Mutating a nanobody against a Flavobacteriales protein

The target is a carboxypeptidase regulatory-like domain-containing protein from a Flavobacteriales bacterium.

Target sequence: MNFQPLHKRTLLHTALFILAVTCSLFANAQGHVVFKGSILMANSTNAEVSMIVTDGVDTMDVMIGRHGQYNFAVPANEIVSVIVTSENHITKEIKLDTHNAPEAKGPFARTAQVEFYVELEPQSTTQPMMYSGLAGSIYFAPQGEGVRTMIVPTPQPKNMLVSNTFTAAL

Starting nanobody, numbered sequentially along the chain: DVQLQESGGGLVQAGGSLRLSCAASGSFLDLALVGWWRQAPGKEREFVARILDGVKTDLADSVKGRFTISIDSAENTLALQMNRLKPEDTAVYYCFAWRLRSYWGQGTQVTVSS

This is the structural model for those sequences.
Amino acid sequence: MNFQPLHKRTLLHTALFILAVTCSLFANAQGHVVFKGSILMANSTNAEVSMIVTDGVDTMDVMIGRHGQYNFAVPANEIVSVIVTSENHITKEIKLDTHNAPEAKGPFARTAQVEFYVELEPQSTTQPMMYSGLAGSIYFAPQGEGVRTMIVPTPQPKNMLVSNTFTAAL
Amino acid sequence: DVQLQESGGGLVQAGGSLRLSCAASGSFLDLALVGWWRQAPGKEREFVARILDGVKTDLADSVKGRFTISIDSAENTLALQMNRLKPEDTAVYYCFAWRLRSYWGQGTQVTVSS
Repeated sequence: MNFQPLHKRTLLHTALFILAVTCSLFANAQGHVVFKGSILMANSTNAEVSMIVTDGVDTMDVMIGRHGQYNFAVPANEIVSVIVTSENHITKEIKLDTHNAPEAKGPFARTAQVEFYVELEPQSTTQPMMYSGLAGSIYFAPQGEGVRTMIVPTPQPKNMLVSNTFTAAL
Repeated sequence: DVQLQESGGGLVQAGGSLRLSCAASGSFLDLALVGWWRQAPGKEREFVARILDGVKTDLADSVKGRFTISIDSAENTLALQMNRLKPEDTAVYYCFAWRLRSYWGQGTQVTVSS
């Protein structure tokens, strides 16, 4: 509840929404992890950027601040995809895995925080580029050894995603 | 604002096929993520299939090999081809699209009789 992506000023008449979200959290009896950071873009300060979080059950549009900042929460012990896109930029899909997230101590002890940044790369004007899969992942090391990230190598031309087919010679 | 309208739902026997279509008031090529979710009676809505950036497809494990998702750019429709249908595929199927915000269709009922 404290780390909803919606700004306080945008929460008018959100009592029903908050109740639905809090009921879901109580039903799961799980902690959560707060993810926050900014979208970085080399040549544009006000490009329209969109971010969505999906877990294969539901979707959540993430509000992006006018300086590219974002803040959202994911339940503990889940794997979600974060998709970030902007016109004329290469779309990135990032896996967030909240298994092994540390439990904070105290009455509000279910909140770990992870800060990360997403740099959007300009799309090629002559040869469209894309990641064949994830652009990266964020996960927690076992036994409280902290947060880890994995960065996937540079994107590939779209035409390199052609599937191979084998035909038996007779 | 994007308006989404599903069609092609109905009653079919197990083992049969159906093709769902979704029409949009704007171009599907301008949408970053498009797909299909479904909701069975008494259950949470669940992911079925999606297309990211018009080319990267993904399907739920429960429908892989049976369902195919595609965009018909000439007709500007999002299609879900459903083959070898099972009673557990019975649900309301929702078209979904996203770019700056999410848009949902009203849903189309699919009923698979045993």

Every structure and outcome here comes from computation, not from measurement.

Trial 1 makes R50->L/L52->A/F96->M in the starting nanobody. In CDR2, R50 forms a salt bridge with target E93 and L52 rests on target I83 and T91, while F96 in CDR3 lies against target I52 and T59. The variant is predicted to be a far weaker binder, so the start remains the running best. No reliable bound structure emerges, perhaps because a charge pair and hydrophobic packing are disturbed together.

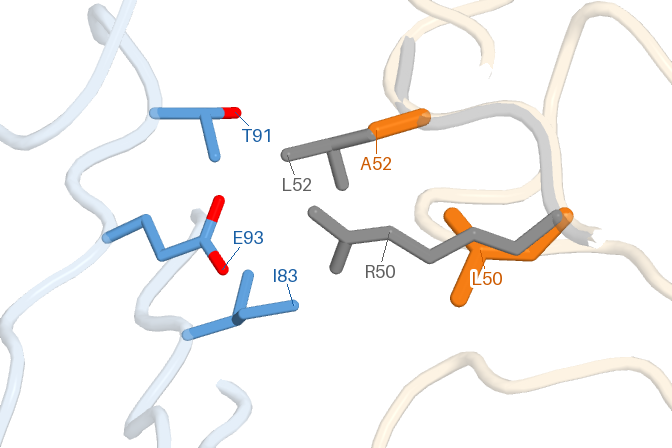
L52->A/R50->L overlaid on the earlier pose near target I83, T91 and E93, with old side chains gray, new ones orange and target residues blue. In every panel, a dashed line is a polar contact in that particular model; the description keeps to bonds found in a majority of the models.

Trial 2 is D53->V/F96->L/S102->P. Besides changing F96, it replaces D53, which hydrogen-bonds to target T91, and S102, which hydrogen-bonds to target D61 through both backbone and side chain. These mutations make predicted binding much weaker. The pose is uncertain, but proline has neither a backbone NH nor a hydroxyl to offer target D61, which may contribute.

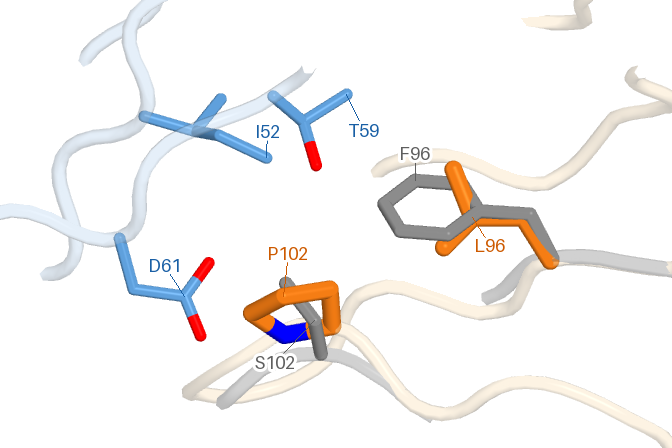
S102->P/F96->L overlaid on the earlier pose, with target I52, T59 and D61.

Trial 3, D53->Q/F96->Q/S102->Q, revisits the same three contacts. Against the running best, the computed result is far worse, with no dependable pose. Polar glutamine is probably a poor substitute for a ring against target I52, though its effect is not isolated.

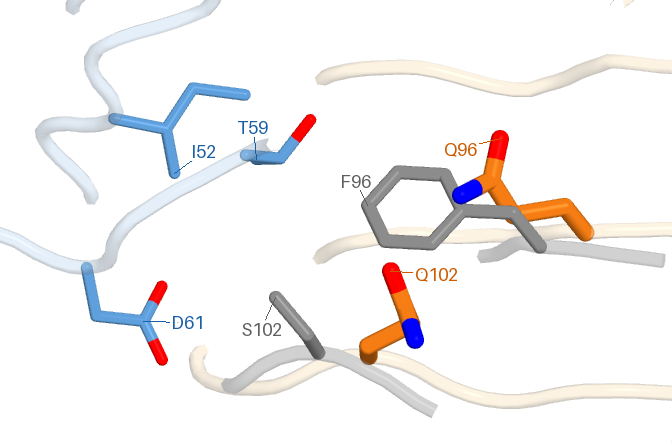
S102->Q/F96->Q, with target I52, T59 and D61.

Trial 4, L33->I/R50->N, changes a CDR1 leucine touching target I83 and the arginine paired with target E93. It greatly impairs predicted binding, and the nanobody's placement is unresolved. Neutral asparagine cannot keep the salt bridge, but isoleucine's different branching could also matter.

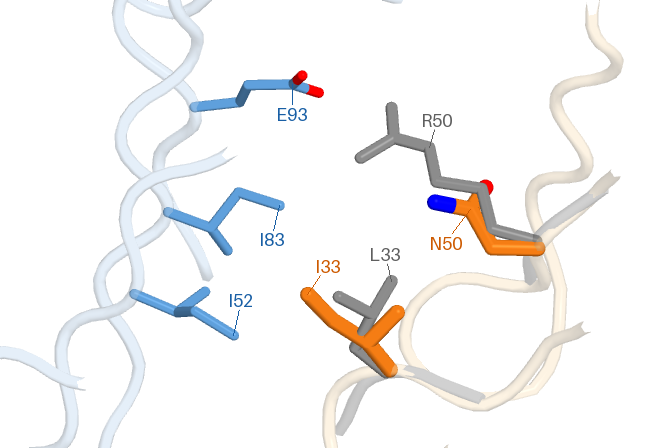
L33->I/R50->N overlaid on the earlier pose, with target I52, I83 and E93.

Consider D58->E/L100->R in trial 5. D58 has no consistent target contact, and L100 leans on target E48. The pair helps predicted binding and becomes the running best. R100 keeps that packing and adds a salt bridge to target E48, whereas E58 sits near the like charge of target E93. Arginine is therefore the likelier source of the gain, although neither mutation is made alone.

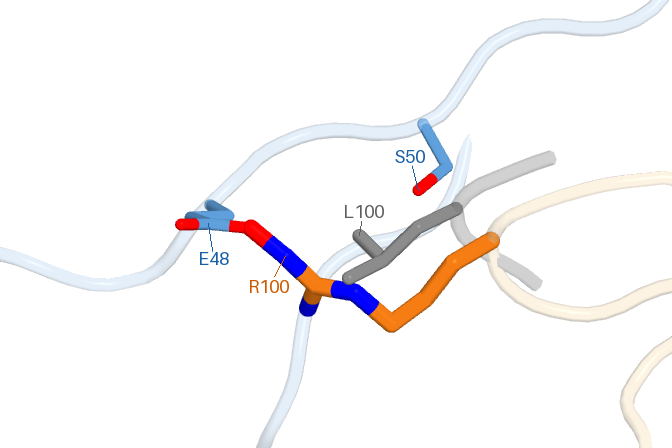
L100->R, with target E48 and S50.

Trial 6 makes D53->Y/V55->I/S102->D. In the running best, D53 hydrogen-bonds to target T91 and, through its backbone, to target K158. V55 touches target M130 and K158, and S102 holds target D61. The variant is predicted to bind far less tightly and has no settled pose. Aspartate may repel target D61, and the larger CDR2 side chains may crowd their neighbors.

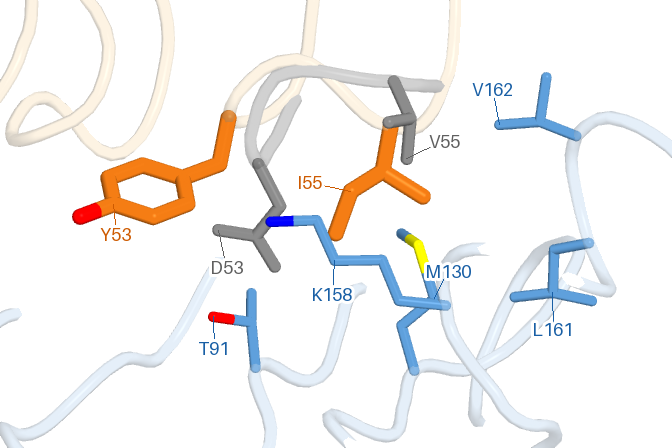
V55->I/D53->Y overlaid on the earlier pose, with target T91, M130, K158, L161 and V162.

Trial 7, V55->G/W98->F, removes the valine side chain from target M130 and K158 and shrinks the tryptophan spanning target S50, M51, I52, I83 and T85. The variant is modelled as a much weaker binder. Its contacts cannot be read reliably, but both smaller residues would probably cover less of the target.

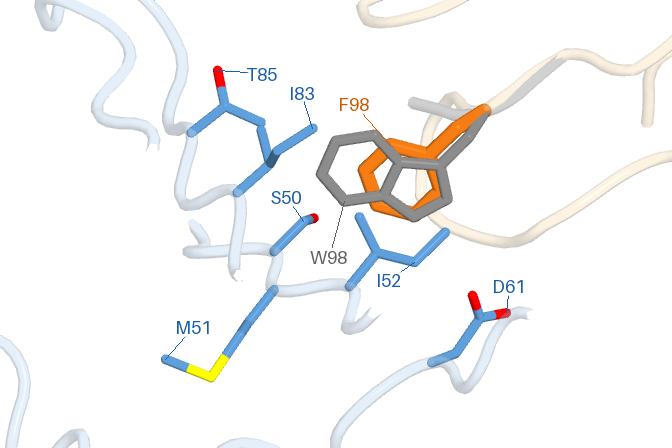
W98->F overlaid on the earlier pose, with target S50, M51, I52, D61, I83 and T85.

Trial 8, R100->E, reverses the charge paired with target E48. It makes predicted binding far weaker. No trustworthy pose results, and the likely reason is that attraction to target E48 has become repulsion.

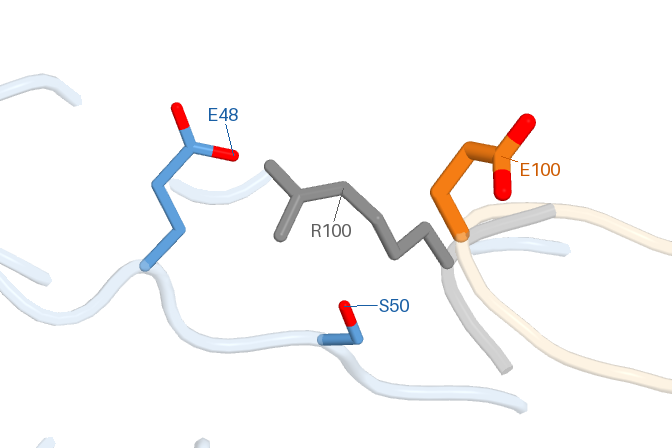
R100->E overlaid on the earlier pose, with target E48 and S50.

Trial 9, A32->V, enlarges a CDR1 alanine that only grazes target T85. Compared with the running best, the prediction is better, and the mutation is kept. V32 now sits against target T85, suggesting that its extra methyl groups fill a small gap. That apparently outweighs packing lost elsewhere, between L52 and target T91 and between R100 and target E48.

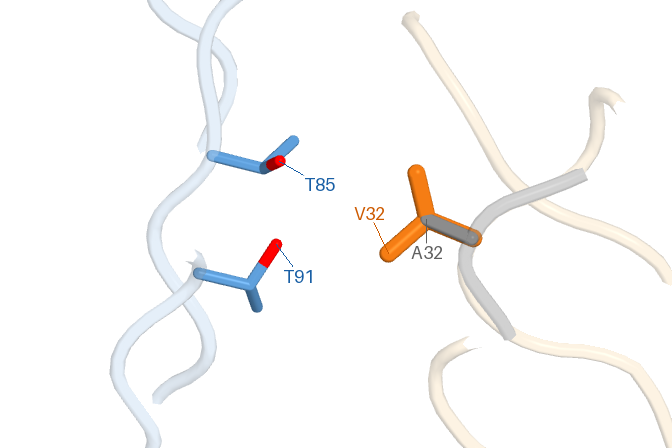
A32->V, with target T85 and T91.

Trial 10 is F28->I/L31->M/K56->L. F28 and L31 have no lasting target contact, while K56 lies on target M130 and S132 and hydrogen-bonds to the backbone of target Y131 and G133. The combination improves predicted binding and becomes the running best. L56 keeps the packing without those hydrogen bonds, I28 and M31 still make no regular contact, and R99 loses its backbone bond to target S50. Leucine may suit the nonpolar target M130, but the contacts do not explain the gain.

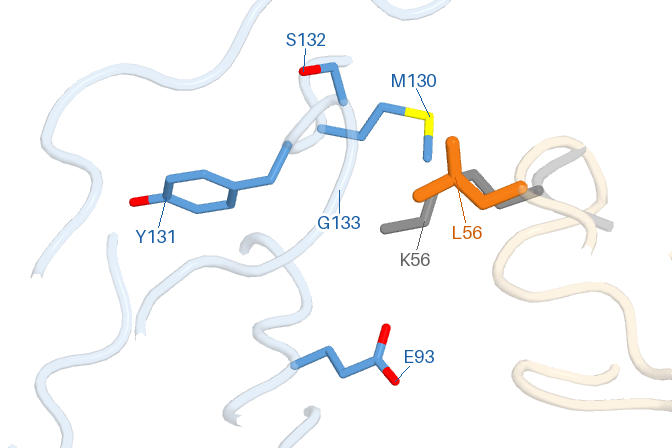
K56->L, with target E93, M130, Y131, S132 and G133.

Trial 11 takes S102->P alone, replacing the serine that bonds to target D61. It hurts predicted binding badly. Proline still touches target D61 but forms neither hydrogen bond, and framework W37 loses contact with target T59. A new salt bridge from D53 to target K158 and a hydrogen bond from W98 to target D61 do not compensate, which suggests that serine's bonds are an important anchor.

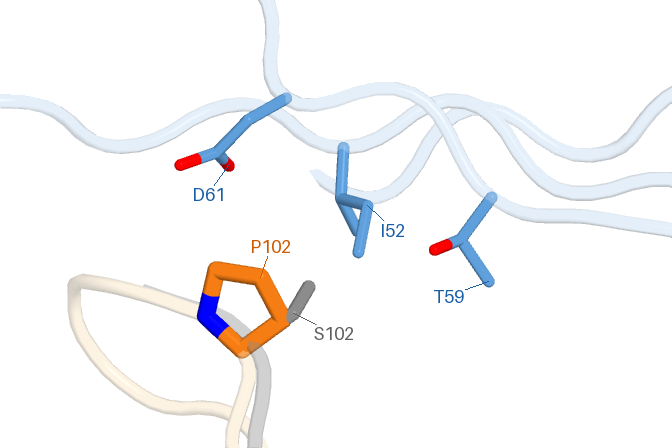
S102->P, with target I52, T59 and D61.

Trial 12, W98->G, removes the ring system covering target S50, M51, I52, I83 and T85. This variant is expected to bind far less tightly than the running best, and it cannot be placed with confidence. The broad indole probably supplies packing across these target strands that the rest of the interface cannot replace.

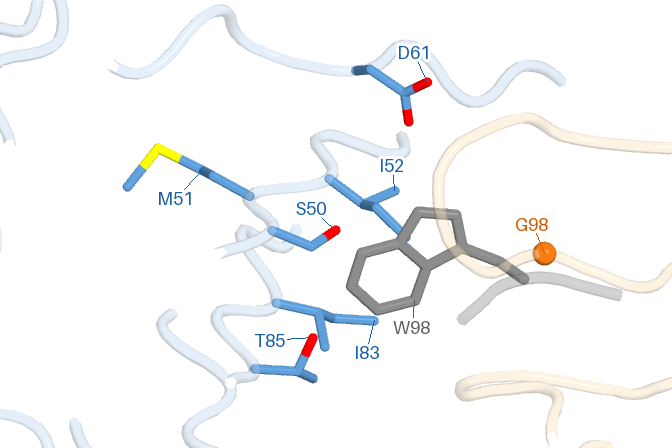
W98->G, with target S50, M51, I52, D61, I83 and T85.

Trial 13 makes V55->I/L56->T/S102->A. V55 touches target M130 and K158, L56 touches target M130 and S132, and S102 bonds to target D61. The result is predicted to be a far weaker binder. I55 retains its contacts, T56 only brushes its partners, and A102 keeps just the backbone bond. D53 also loses its backbone bond to target K158, while W98 gains a hydrogen bond to target D61. The missing serine hydroxyl and the looser packing at position 56 are both plausible causes.

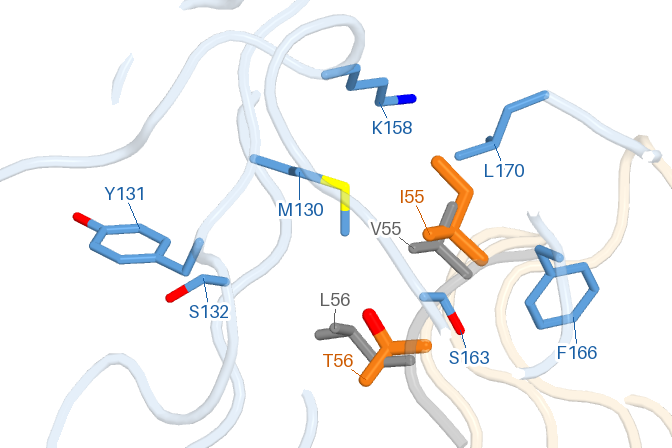
V55->I/L56->T, with target residues including M130, Y131, S132 and K158.

Trial 14, V55->Y/F96->L/S102->N, changes the valine on target M130 and K158, the ring on target I52 and T59, and the serine at target D61. It makes computed binding much weaker and leaves the pose in doubt. Crowding by tyrosine, reduced packing by leucine or altered hydrogen-bond geometry could each contribute.

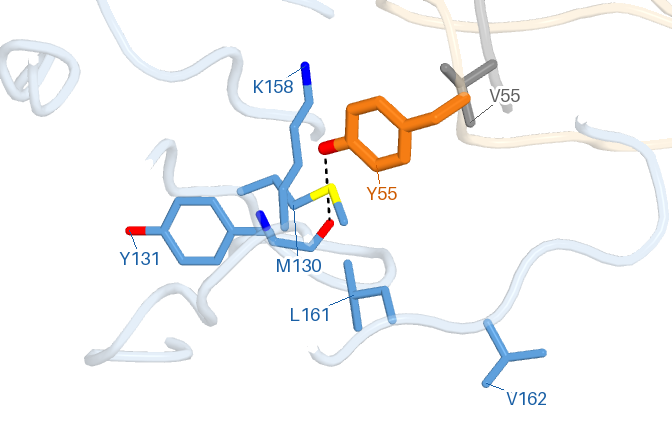
V55->Y, with target M130, Y131, K158, L161 and V162.

Trial 15 is L33->K/R100->K. L33 rests on target I83, while R100 by now only skims target E48, S50 and E87. Relative to the running best, the prediction is far worse, without a reliable pose. Since position 100 keeps its charge, placing lysine against hydrophobic target I83 seems the likelier problem.

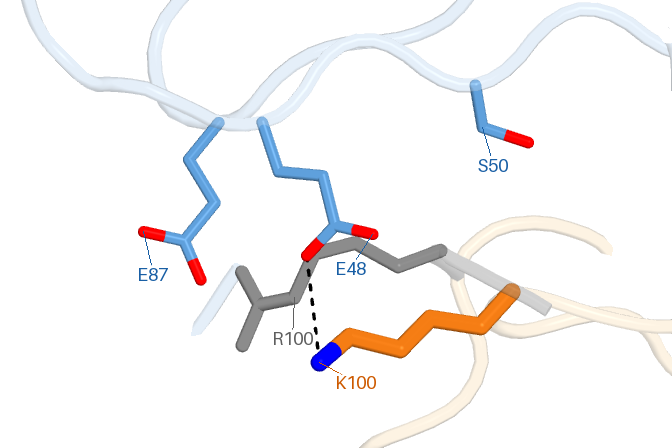
R100->K, with target E48, S50 and E87.

Trial 16 makes R50->D/F96->M/R99->F. R50 pairs with target E93, F96 covers target I52 and T59, and R99 lightly touches target S50 and T85. The set severely impairs predicted binding, and no clear bound arrangement emerges. An acid facing target E93 is a plausible cause, though the other mutations may share responsibility.

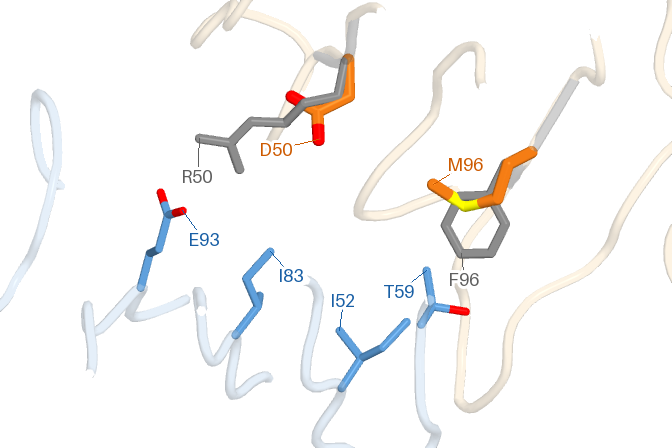
R50->D/F96->M overlaid on the earlier pose, with target I52, T59, I83 and E93.

The overall best is the design from trial 10, which carries F28->I/L31->M/A32->V/K56->L/D58->E/L100->R. It is predicted to bind far better than the start, with a confidently modelled interface.

Final sequence: DVQLQESGGGLVQAGGSLRLSCAASGSILDMVLVGWWRQAPGKEREFVARILDGVLTELADSVKGRFTISIDSAENTLALQMNRLKPEDTAVYYCFAWRRRSYWGQGTQVTVSS

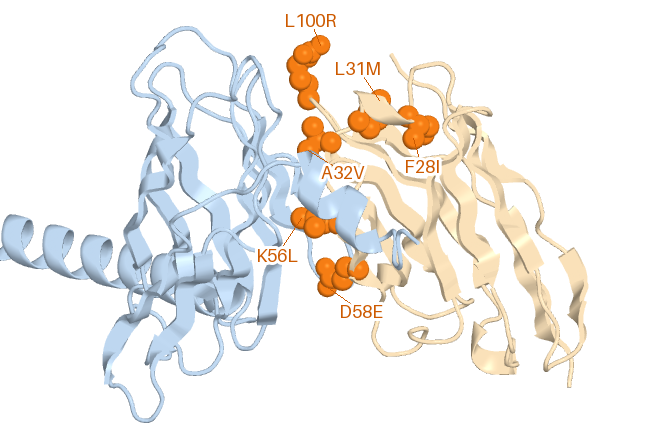
The final complex, with the target pale blue, the nanobody pale orange and side chains that differ from the start as orange spheres.

The predictions favor a binder that covers the target's strands with nonpolar side chains: a broad tryptophan at 98 across target S50 to I52, I83 and T85, valine at 32 on target T85, leucines at 33 and 52 on target I83, and phenylalanine at 96 on target I52 and T59. Nanobody V55 and L56 extend this packing to target M130, while framework W37, E44 and F47 meet target T59, V57 and G56, respectively.

Around that patch, they favor partners for the target's acids: serine at 102 for target D61, arginine at 50 for target E93, and arginine at 100 near target E48, although that last salt bridge does not persist in the final model. They argue against removing the side chain at 98, proline at 102 and an acid at 100, each tested alone. Replacing binder R50 or F96, or putting a charge at 33, also looks unfavorable, but that evidence comes only from combined mutations.